Engineer: The site mixes exposed hydrophobic side chains, backbone groups and charges, so a binder must cover the greasy parts while compensating polar groups for the water they lose. Our target is the molybdopterin synthase sulfur carrier subunit from Alphaproteobacteria, and the binder is an antibody Fv.

Target: MKVFVRVLGFSNIDTIGLGPTGESYIQIPIGTSLSEFIAQLPIPNSSPAILVNGSTIPPEKRASRLLLDKDEITIFPALKGGNLFFKLPKICSID

Starting design: VH: QVQLVQSGAEVVKPGASVKVSCKASGYTFTSNDMHWVRQAPGQGLEWIGSIEDEYGRTNYAQKFQGRATLTVDTSISTAYMELSRLRSDDTAVYYCTRLVPIDGGLTYVWGKGTTVTVSS VL: DIVMTQTPLSLSVTPGQPASISCKSSQSLLDPINLNGLSWYLQKPGQSPQSLIYKVSNLASGVPDRFSGSGSGTDFTLKISRVEAEDVGVYYCGQDLYLPPTFGSGTKVEIK

This is the structural model for those sequences.
Amino acid sequence: MKVFVRVLGFSNIDTIGLGPTGESYIQIPIGTSLSEFIAQLPIPNSSPAILVNGSTIPPEKRASRLLLDKDEITIFPALKGGNLFFKLPKICSID
Amino acid sequence: QVQLVQSGAEVVKPGASVKVSCKASGYTFTSNDMHWVRQAPGQGLEWIGSIEDEYGRTNYAQKFQGRATLTVDTSISTAYMELSRLRSDDTAVYYCTRLVPIDGGLTYVWGKGTTVTVSS
Amino acid sequence: DIVMTQTPLSLSVTPGQPASISCKSSQSLLDPINLNGLSWYLQKPGQSPQSLIYKVSNLASGVPDRFSGSGSGTDFTLKISRVEAEDVGVYYCGQDLYLPPTFGSGTKVEIK
């Protein structure tokens, strides 16, 4: 099956294996959980925020979230401090 | 424990349709789907298609596109497979199957099968 | 569609002896996250199929450790270290990396 993956706000997008845009369709077996999927990606050693089909999936629910055909997965750095929203454009616009 | 309970055997005439039900009982994953597989007498396994529980998105093998219709009624935890314009070579046992969490892993649980016999 | 080719088509084994079944895919099952969607199923006489192994080498729940799976790419193997009478049936490999999922034609295992 295929899932669509978008990785944003990391400086090493090309090394993640999703091409220069940081997004791609990925072939994965039926029965892959979100935690299995994330564990195999070379995401920097951080606690990323993850959306599946626009919904936030917190870390404790990722092992039980079964990925389905054509799911959309967005991965980005987790925000800390609450008021850092206006600083994110510098991270997202500079690779 | 999770079980898949299928409807009883059916004998149908060529050109008719059949609708097989599959009721899930016990624990189920959120964000899960149901798969349908058939087995003609003395033959191997053939995937028909799948349907998602929540959004009802479907996938069909090309051979069944336009003849098979998969539906789900989440209120009664029941999936349905309808096959139209039946031919004698549609005689088979029809299985539903889904992934179920057991002992920290995922395992397909299979229904016992529904025998569909297409006979003039 | 990916064709799954199993060899042998039938196997007659003395109890307590090892058995080996080969499964070859017409296309590589390598995927970007290295999970390999290759599973093994057993259908005992008069029963539904049951899962034995998923993602090449992971034993399904309740499956004894005399079963093992290996392989990558196009070539996969199921091994039974000591065949027991309860292991009789038809073994299927199946791939679920690409849609549609497809199965091998089966290997019938019998006791001599």
């Amino acid at each position: 099956m295929k899932v669509f993956v978008r990785v944003l706000g990391f400086s090493n997008i090309d090394t993640i294996g999703l091409g220069p845009t940081g997004e791609s369709y990925i072939q994965i077996p039926i029965g892959t959980s979100l935690s299995e999927f994330i564990a195999q990606l070379p995401i920097p050693n951080s606690s990323p925020a993850i959306l599946v089909n626009g919904s936030t999936i917190p870390p404790e629910k990722r092992a039980s979230r079964l990925l389905l055909d054509k799911d959309e997965i967005t991965i980005f750095p987790a925000l800390k401090g609450g008021n850092l929203f206006f600083k994110l454009p510098k991270i997202c616009s500079i690779d | 424990q999770v079980q898949l309970v299928q409807s009883g055997a059916e004998v149908v005439k060529p050109g008719a349709s059949v609708k097989v039900s599959c009721k899930a009982s016990g624990y189920t994953f959120t964000s899960n789907d149901m798969h349908w597989v058939r087995q003609a007498p003395g033959q191997g396994l053939e995937w028909i298609g799948s349907i998602e529980d929540e959004y009802g998105r479907t996938n069909y093998a090309q051979k069944f596109q336009g003849r098979a219709t998969l539906t789900v009624d989440t209120s009664i935890s029941t999936a349905y497979m309808e096959l139209s314009r039946l031919r004698s070579d549609d005689t088979a046992v029809y299985y539903c199957t889904r992934l179920v969490p057991i002992d920290g892993g995922l395992t397909y649980v299979w229904g016992k099968g529904t025998t569909v016999t297409v006979s003039s | 569609d990916i064709v799954m080719t199993q060899t042998p088509l039938s196997l007659s084994v003395t109890p307590g002896q090892p058995a080996s079944i080969s499964c070859k895919s017409s296309q590589s099952l390598l995927d970007p996250i290295n999970l390999n969607g290759l599973s093994w199923y057993l259908q005992k006489p008069g029963q539904s199929p049951q899962s034995l192994i998923y993602k090449v080498s992971n034993l399904a729940s309740g499956v004894p450790d005399r079963f093992s799976g290996s392989g990558s790419g196009t070539d996969f193997t199921l091994k039974i270290s000591r065949v027991e009478a309860e292991d009789v049936g038809v073994y299927y490999c199946g791939q679920d990396l690409y849609l549609p999922p497809t199965f091998g034609s089966g290997t019938k295992v019998e006791i001599k």

Analyst: Every structure and change in binding here is predicted, not measured. Numbering runs sequentially along each chain. At the start, the light chain lies mainly across target Ile26 to Thr32 and the helix carrying Glu36, Phe37 and Gln40. The heavy chain mostly meets the target between Ser64 and Asp71.

Engineer: Light-chain Ile33, in CDR-L1, rests against target Ile28, Phe37 and Gln40. What happens to binding if we go with I33F?

Analyst: Predicted binding is roughly unchanged, so the starting design remains the current lead. The ring keeps those contacts and adds target Ile26 and Leu41, but touching more of this largely hydrophobic patch apparently isn't enough.

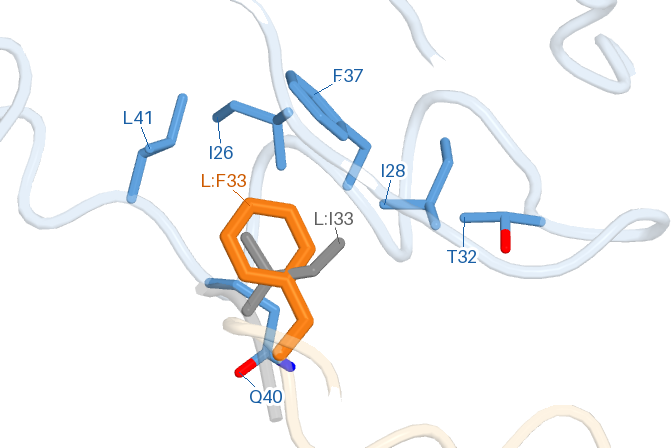
Light-chain I33F near target Ile26, Ile28 and Phe37, with the old side chain gray, the new one orange and target residues blue. The close-ups each come from a single predicted structure, whose polar contacts are dashed; the discussion ignores those that don't recur across predictions.

Engineer: Light-chain Lys55, in CDR-L2, forms a hydrogen bond to the backbone of target Gly31 and a salt bridge with Glu36. Would you expect K55W to destabilise the complex?

Analyst: Yes, it is likely destabilised severely. The tryptophan cannot be placed reliably, so its contacts are unknown. Losing the charge that pairs with target Glu36 is a plausible cause.

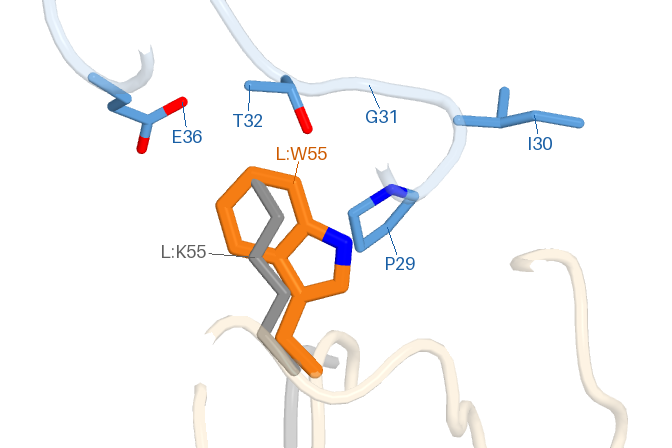
Light-chain K55W near target Gly31 and Glu36.

Engineer: Back at light-chain Ile33, against target Ile28, Phe37 and Gln40, does I33L reduce how well the binder holds on?

Analyst: No, the predicted hold becomes firmer, and this becomes the current lead. Leucine meets target Ile26, Phe37, Gln40 and Leu41, while light-chain Leu35 picks up target Ile28. Phenylalanine reaches the same residues without benefit, so leucine's advantage probably lies in how its shape fits.

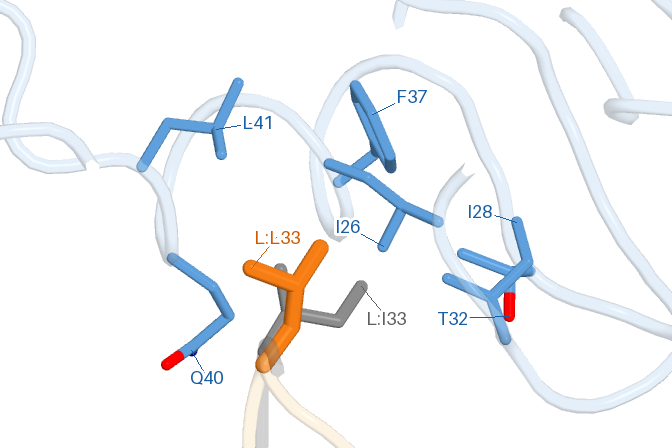
Light-chain I33L near target Ile26, Phe37, Gln40 and Leu41.

Engineer: Light-chain Leu99, in CDR-L3, only grazes target Met1, Ile30 and Asp69. What happens with L99N?

Analyst: Predicted binding gets much weaker. Asparagine keeps just a faint contact with target Asp69. Such small contact changes hardly explain the loss, though a polar amide may be poorly suited beside target Met1 and Ile30.

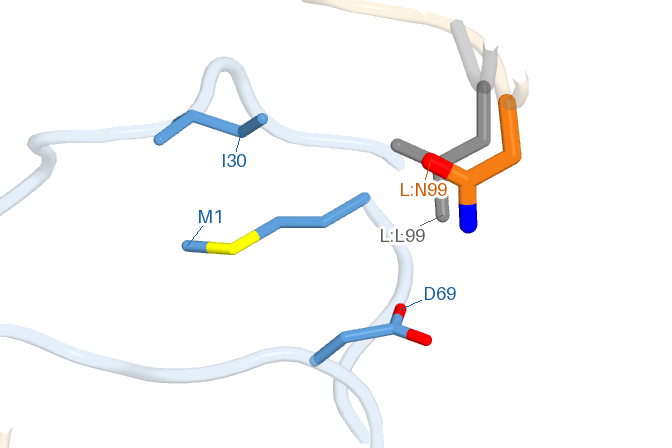
Light-chain L99N near target Met1, Ile30 and Asp69.

Engineer: Light-chain Asp31, in CDR-L1, brushes target Gln27. Would you expect D31S to destabilise the complex?

Analyst: No, the complex is likely stabilised, and D31S joins I33L in the current lead. Serine forms a hydrogen bond to the backbone of target Gln27, probably because a small, neutral hydroxyl fits where a carboxylate does not. Other contacts shift too: light-chain Leu33 gains target Ile28, for example, while heavy-chain His35 loses target Ile30.

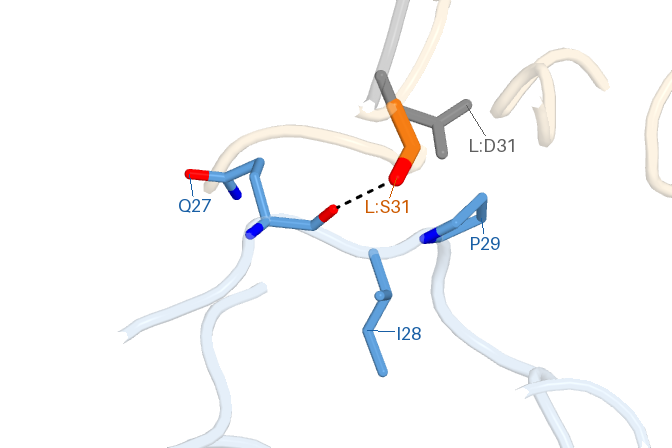
Light-chain D31S near target Gln27, Ile28 and Pro29.

Engineer: Light-chain Leu97, in CDR-L3, lies against target Gln27, Ile28 and Pro29, and its backbone hydrogen-bonds to target Met1 and Gln27. Does L97T loosen the hold?

Analyst: Yes, the predicted hold is reduced. Threonine retains only the backbone bond to target Met1. It is probably too short and polar to cover the surface that leucine does.

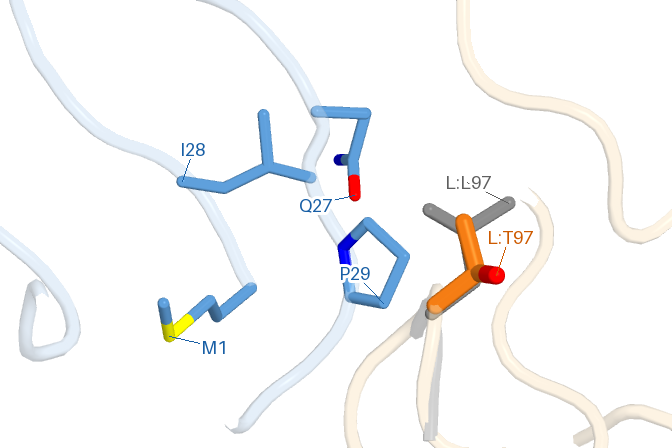
Light-chain L97T near target Met1, Gln27, Ile28 and Pro29.

Engineer: Heavy-chain Pro101, in CDR-H3, makes only glancing contact with target Leu66. What does P101D do to binding?

Analyst: Nothing really; it is predicted to be about the same, and the current lead stays. Aspartate finds no lasting partner on the target, suggesting that this position contributes little with either residue.

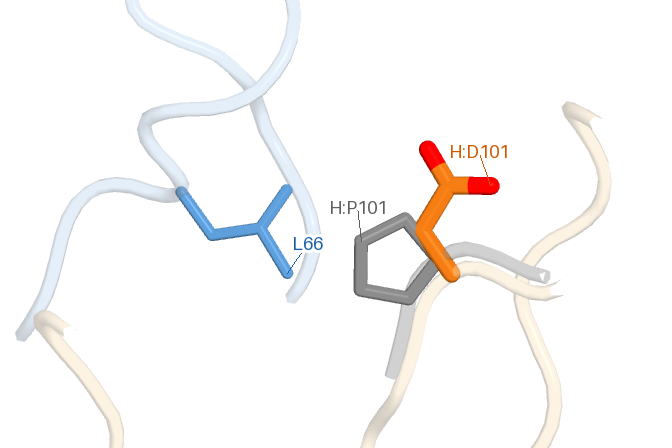
Heavy-chain P101D near target Leu66.

Engineer: Take light-chain Leu97 again, with its two backbone bonds and its packing along target Gln27 to Pro29. Would L97Y destabilise the complex?

Analyst: Yes, it is likely destabilised greatly. Tyrosine preserves those contacts, but light-chain Ser31 and Pro32 lose theirs with target Gln27, and light-chain Lys55 loses target Pro29. The larger ring may fit only by displacing its neighbours.

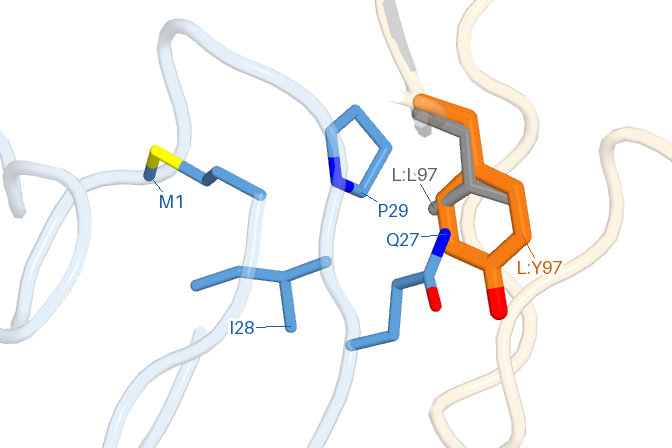
Light-chain L97Y near target Met1, Gln27, Ile28 and Pro29.

Engineer: In the current lead, light-chain Lys55 touches target Pro29 as well as bonding to Gly31 and Glu36. Does K55L reduce the hold?

Analyst: Yes, the modelled hold falls sharply. Leucine still touches target Pro29 but makes neither the hydrogen bond nor the salt bridge. That points to lysine's charged tip as the part that matters.

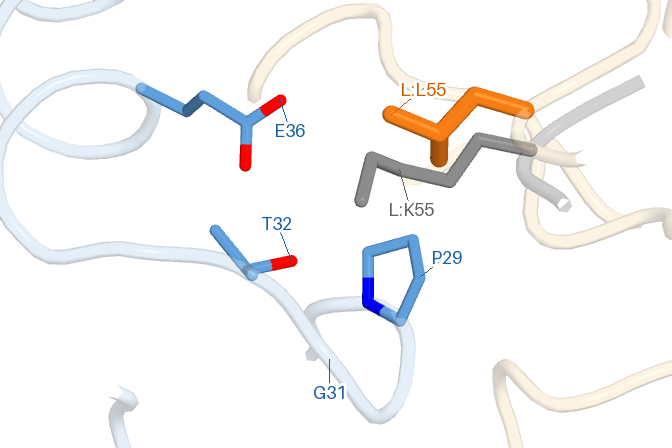
Light-chain K55L near target Pro29, Gly31 and Glu36.

Engineer: Heavy-chain Leu106, in CDR-H3, sits against target Gly31 and Leu66. What happens if we go with L106V?

Analyst: Computed binding is roughly unchanged, and the mutation is not kept. The shorter valine only skims target Gly31. Either leucine's packing is worth little, or gains elsewhere, such as heavy-chain His35 meeting target Ile30, offset its loss.

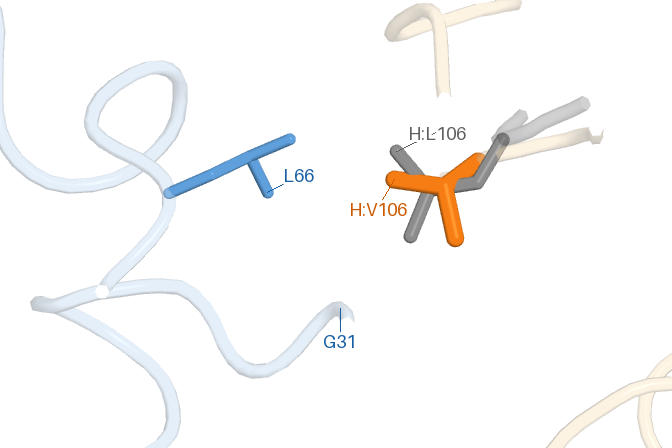
Heavy-chain L106V near target Gly31 and Leu66.

Engineer: Light-chain Ser31 hydrogen-bonds to the backbone of target Gln27. Would you expect S31Y to destabilise the complex?

Analyst: Yes, a large loss of stability is expected. Tyrosine leans on target Gln27 without that bond, and light-chain Leu97 loses its backbone bond to the same residue. The ring probably puts its hydroxyl too far out and crowds the site.

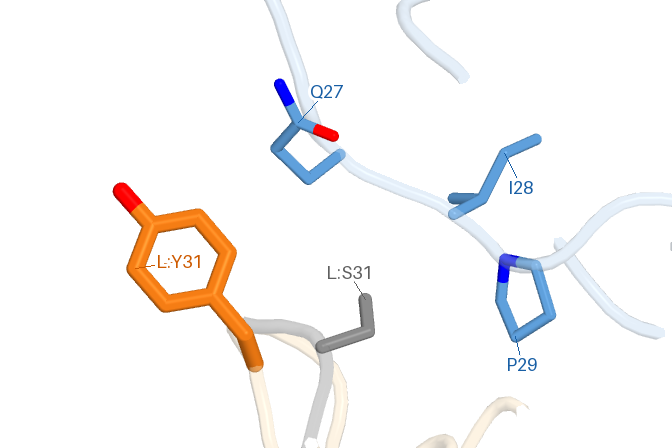
Light-chain S31Y near target Gln27, Ile28 and Pro29.

Engineer: At that same light-chain serine, bonded to target Gln27, does S31N weaken the hold?

Analyst: Yes, the predicted hold is reduced, though less than with tyrosine. Asparagine merely brushes target Gln27 and Pro29, and the hydrogen bond is gone. Being neutral and polar seems insufficient here without serine's short reach.

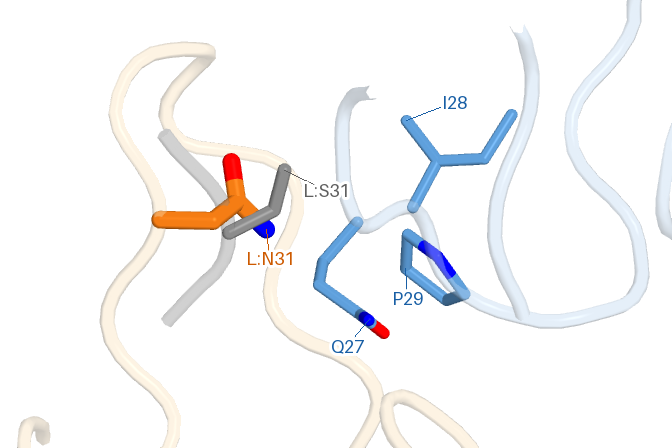
Light-chain S31N near target Gln27, Ile28 and Pro29.

Engineer: Light-chain Leu35, in CDR-L1, rests on target Pro29. What happens to binding with L35G?

Analyst: It is predicted to get much weaker. Glycine makes no stable target contact, and light-chain Pro32 also loses target Gln27. Removing the side chain likely leaves a gap and may loosen the loop.

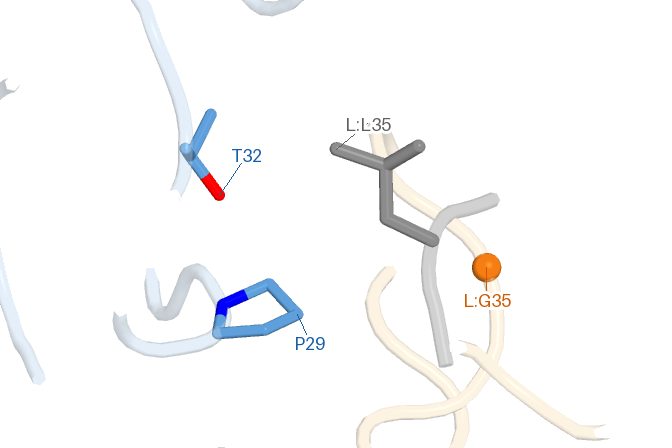
Light-chain L35G near target Pro29 and Thr32.

Engineer: Heavy-chain Leu99, in CDR-H3, contacts target Ile30 and Leu66. Would L99W destabilise the complex?

Analyst: No, stability likely stays about the same, so the current lead stands. Tryptophan keeps target Leu66 and trades Ile30 for Gly31, with both gains and losses elsewhere on the heavy chain. This region seems to accommodate bulk without rewarding it.

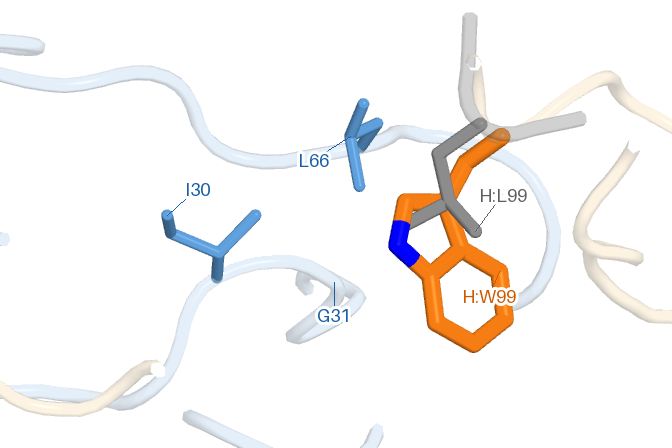
Heavy-chain L99W near target Ile30, Gly31 and Leu66.

Engineer: Returning to light-chain Lys55 and its target partners Pro29, Gly31 and Glu36, does K55Y reduce the hold?

Analyst: Yes, the predicted hold is far weaker. Tyrosine lies against target Pro29 and Glu36 and even hydrogen-bonds to the glutamate, but the salt bridge and the bond to Gly31 disappear. A neutral donor apparently cannot replace the charged amine.

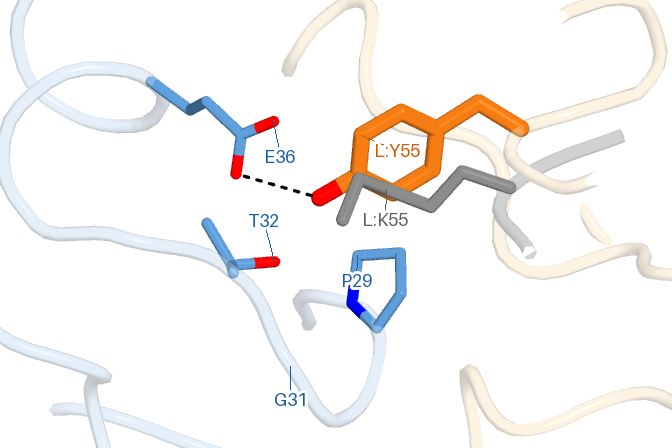
Light-chain K55Y near target Pro29, Gly31 and Glu36.

Engineer: Heavy-chain Tyr55, in CDR-H2, just reaches target Asn53. What happens if we go with Y55R?

Analyst: Predicted binding hardly changes, and the mutation is left out. Arginine forms a salt bridge with target Asp71, while heavy-chain Arg57 loses its own bridge to that residue. One pairing probably just replaces the other.

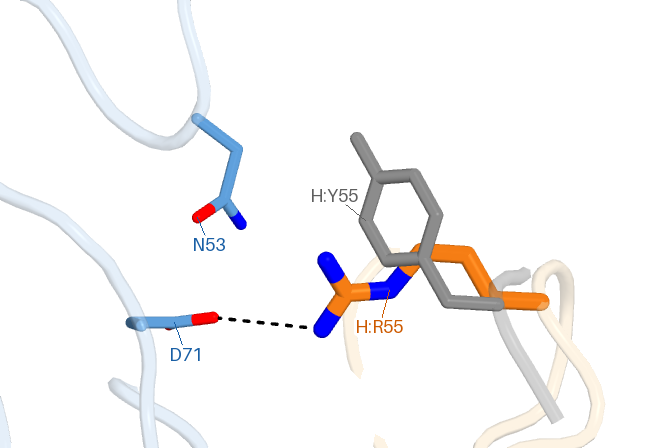
Heavy-chain Y55R near target Asn53 and Asp71.

Engineer: Which design comes out best across the trials?

Analyst: The one carrying light-chain D31S and I33L, with the heavy chain unchanged. Its predicted binding is far better than the starting design's, and its interface is modelled with confidence.

Final design: VH: QVQLVQSGAEVVKPGASVKVSCKASGYTFTSNDMHWVRQAPGQGLEWIGSIEDEYGRTNYAQKFQGRATLTVDTSISTAYMELSRLRSDDTAVYYCTRLVPIDGGLTYVWGKGTTVTVSS VL: DIVMTQTPLSLSVTPGQPASISCKSSQSLLSPLNLNGLSWYLQKPGQSPQSLIYKVSNLASGVPDRFSGSGSGTDFTLKISRVEAEDVGVYYCGQDLYLPPTFGSGTKVEIK

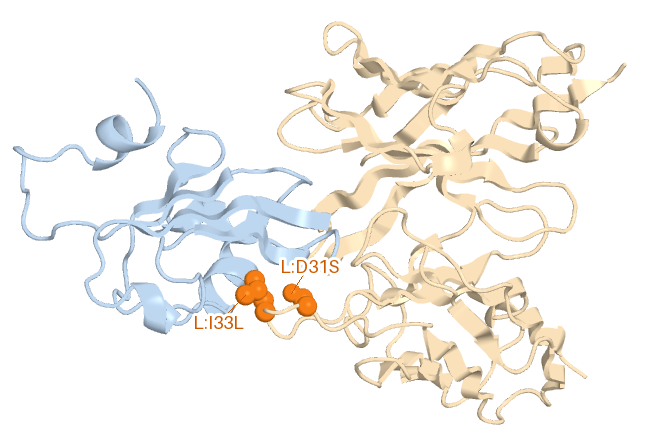
The whole final complex, with the target pale blue, the binder pale orange and the side chains of light-chain D31S and I33L as orange spheres.

Engineer: So what does this target want from a binder?

Analyst: The predictions favor a closely fitted light chain along target Ile26 to Gly31 and the neighbouring helix. For polar contacts, they prefer a small hydroxyl at light-chain position 31, bonding to the backbone of target Gln27, and lysine at light-chain position 55, engaging target Gly31 and Glu36. Light-chain Asp96 and Leu97 add backbone bonds to target Ile30 and Met1, respectively.

For packing, they favor leucine over the alternatives tried at four light-chain positions: 33 against the target's Phe37 patch, 35 on target Pro29, 97 along target Gln27 to Pro29, and 99 beside target Met1. The heavy chain covers target Arg65 to Asp71 and appears more tolerant, at least for the single substitutions tried at its positions 55, 99, 101 and 106.

On the light chain, the predictions argue against removing the charge at 55, putting tyrosine at 31 or 97, using asparagine at 31, or swapping the leucines at 35, 97 and 99 for smaller or polar residues. They also favor judging each new contact by what it displaces, since an added ring or salt bridge can cost a neighbour its own interaction.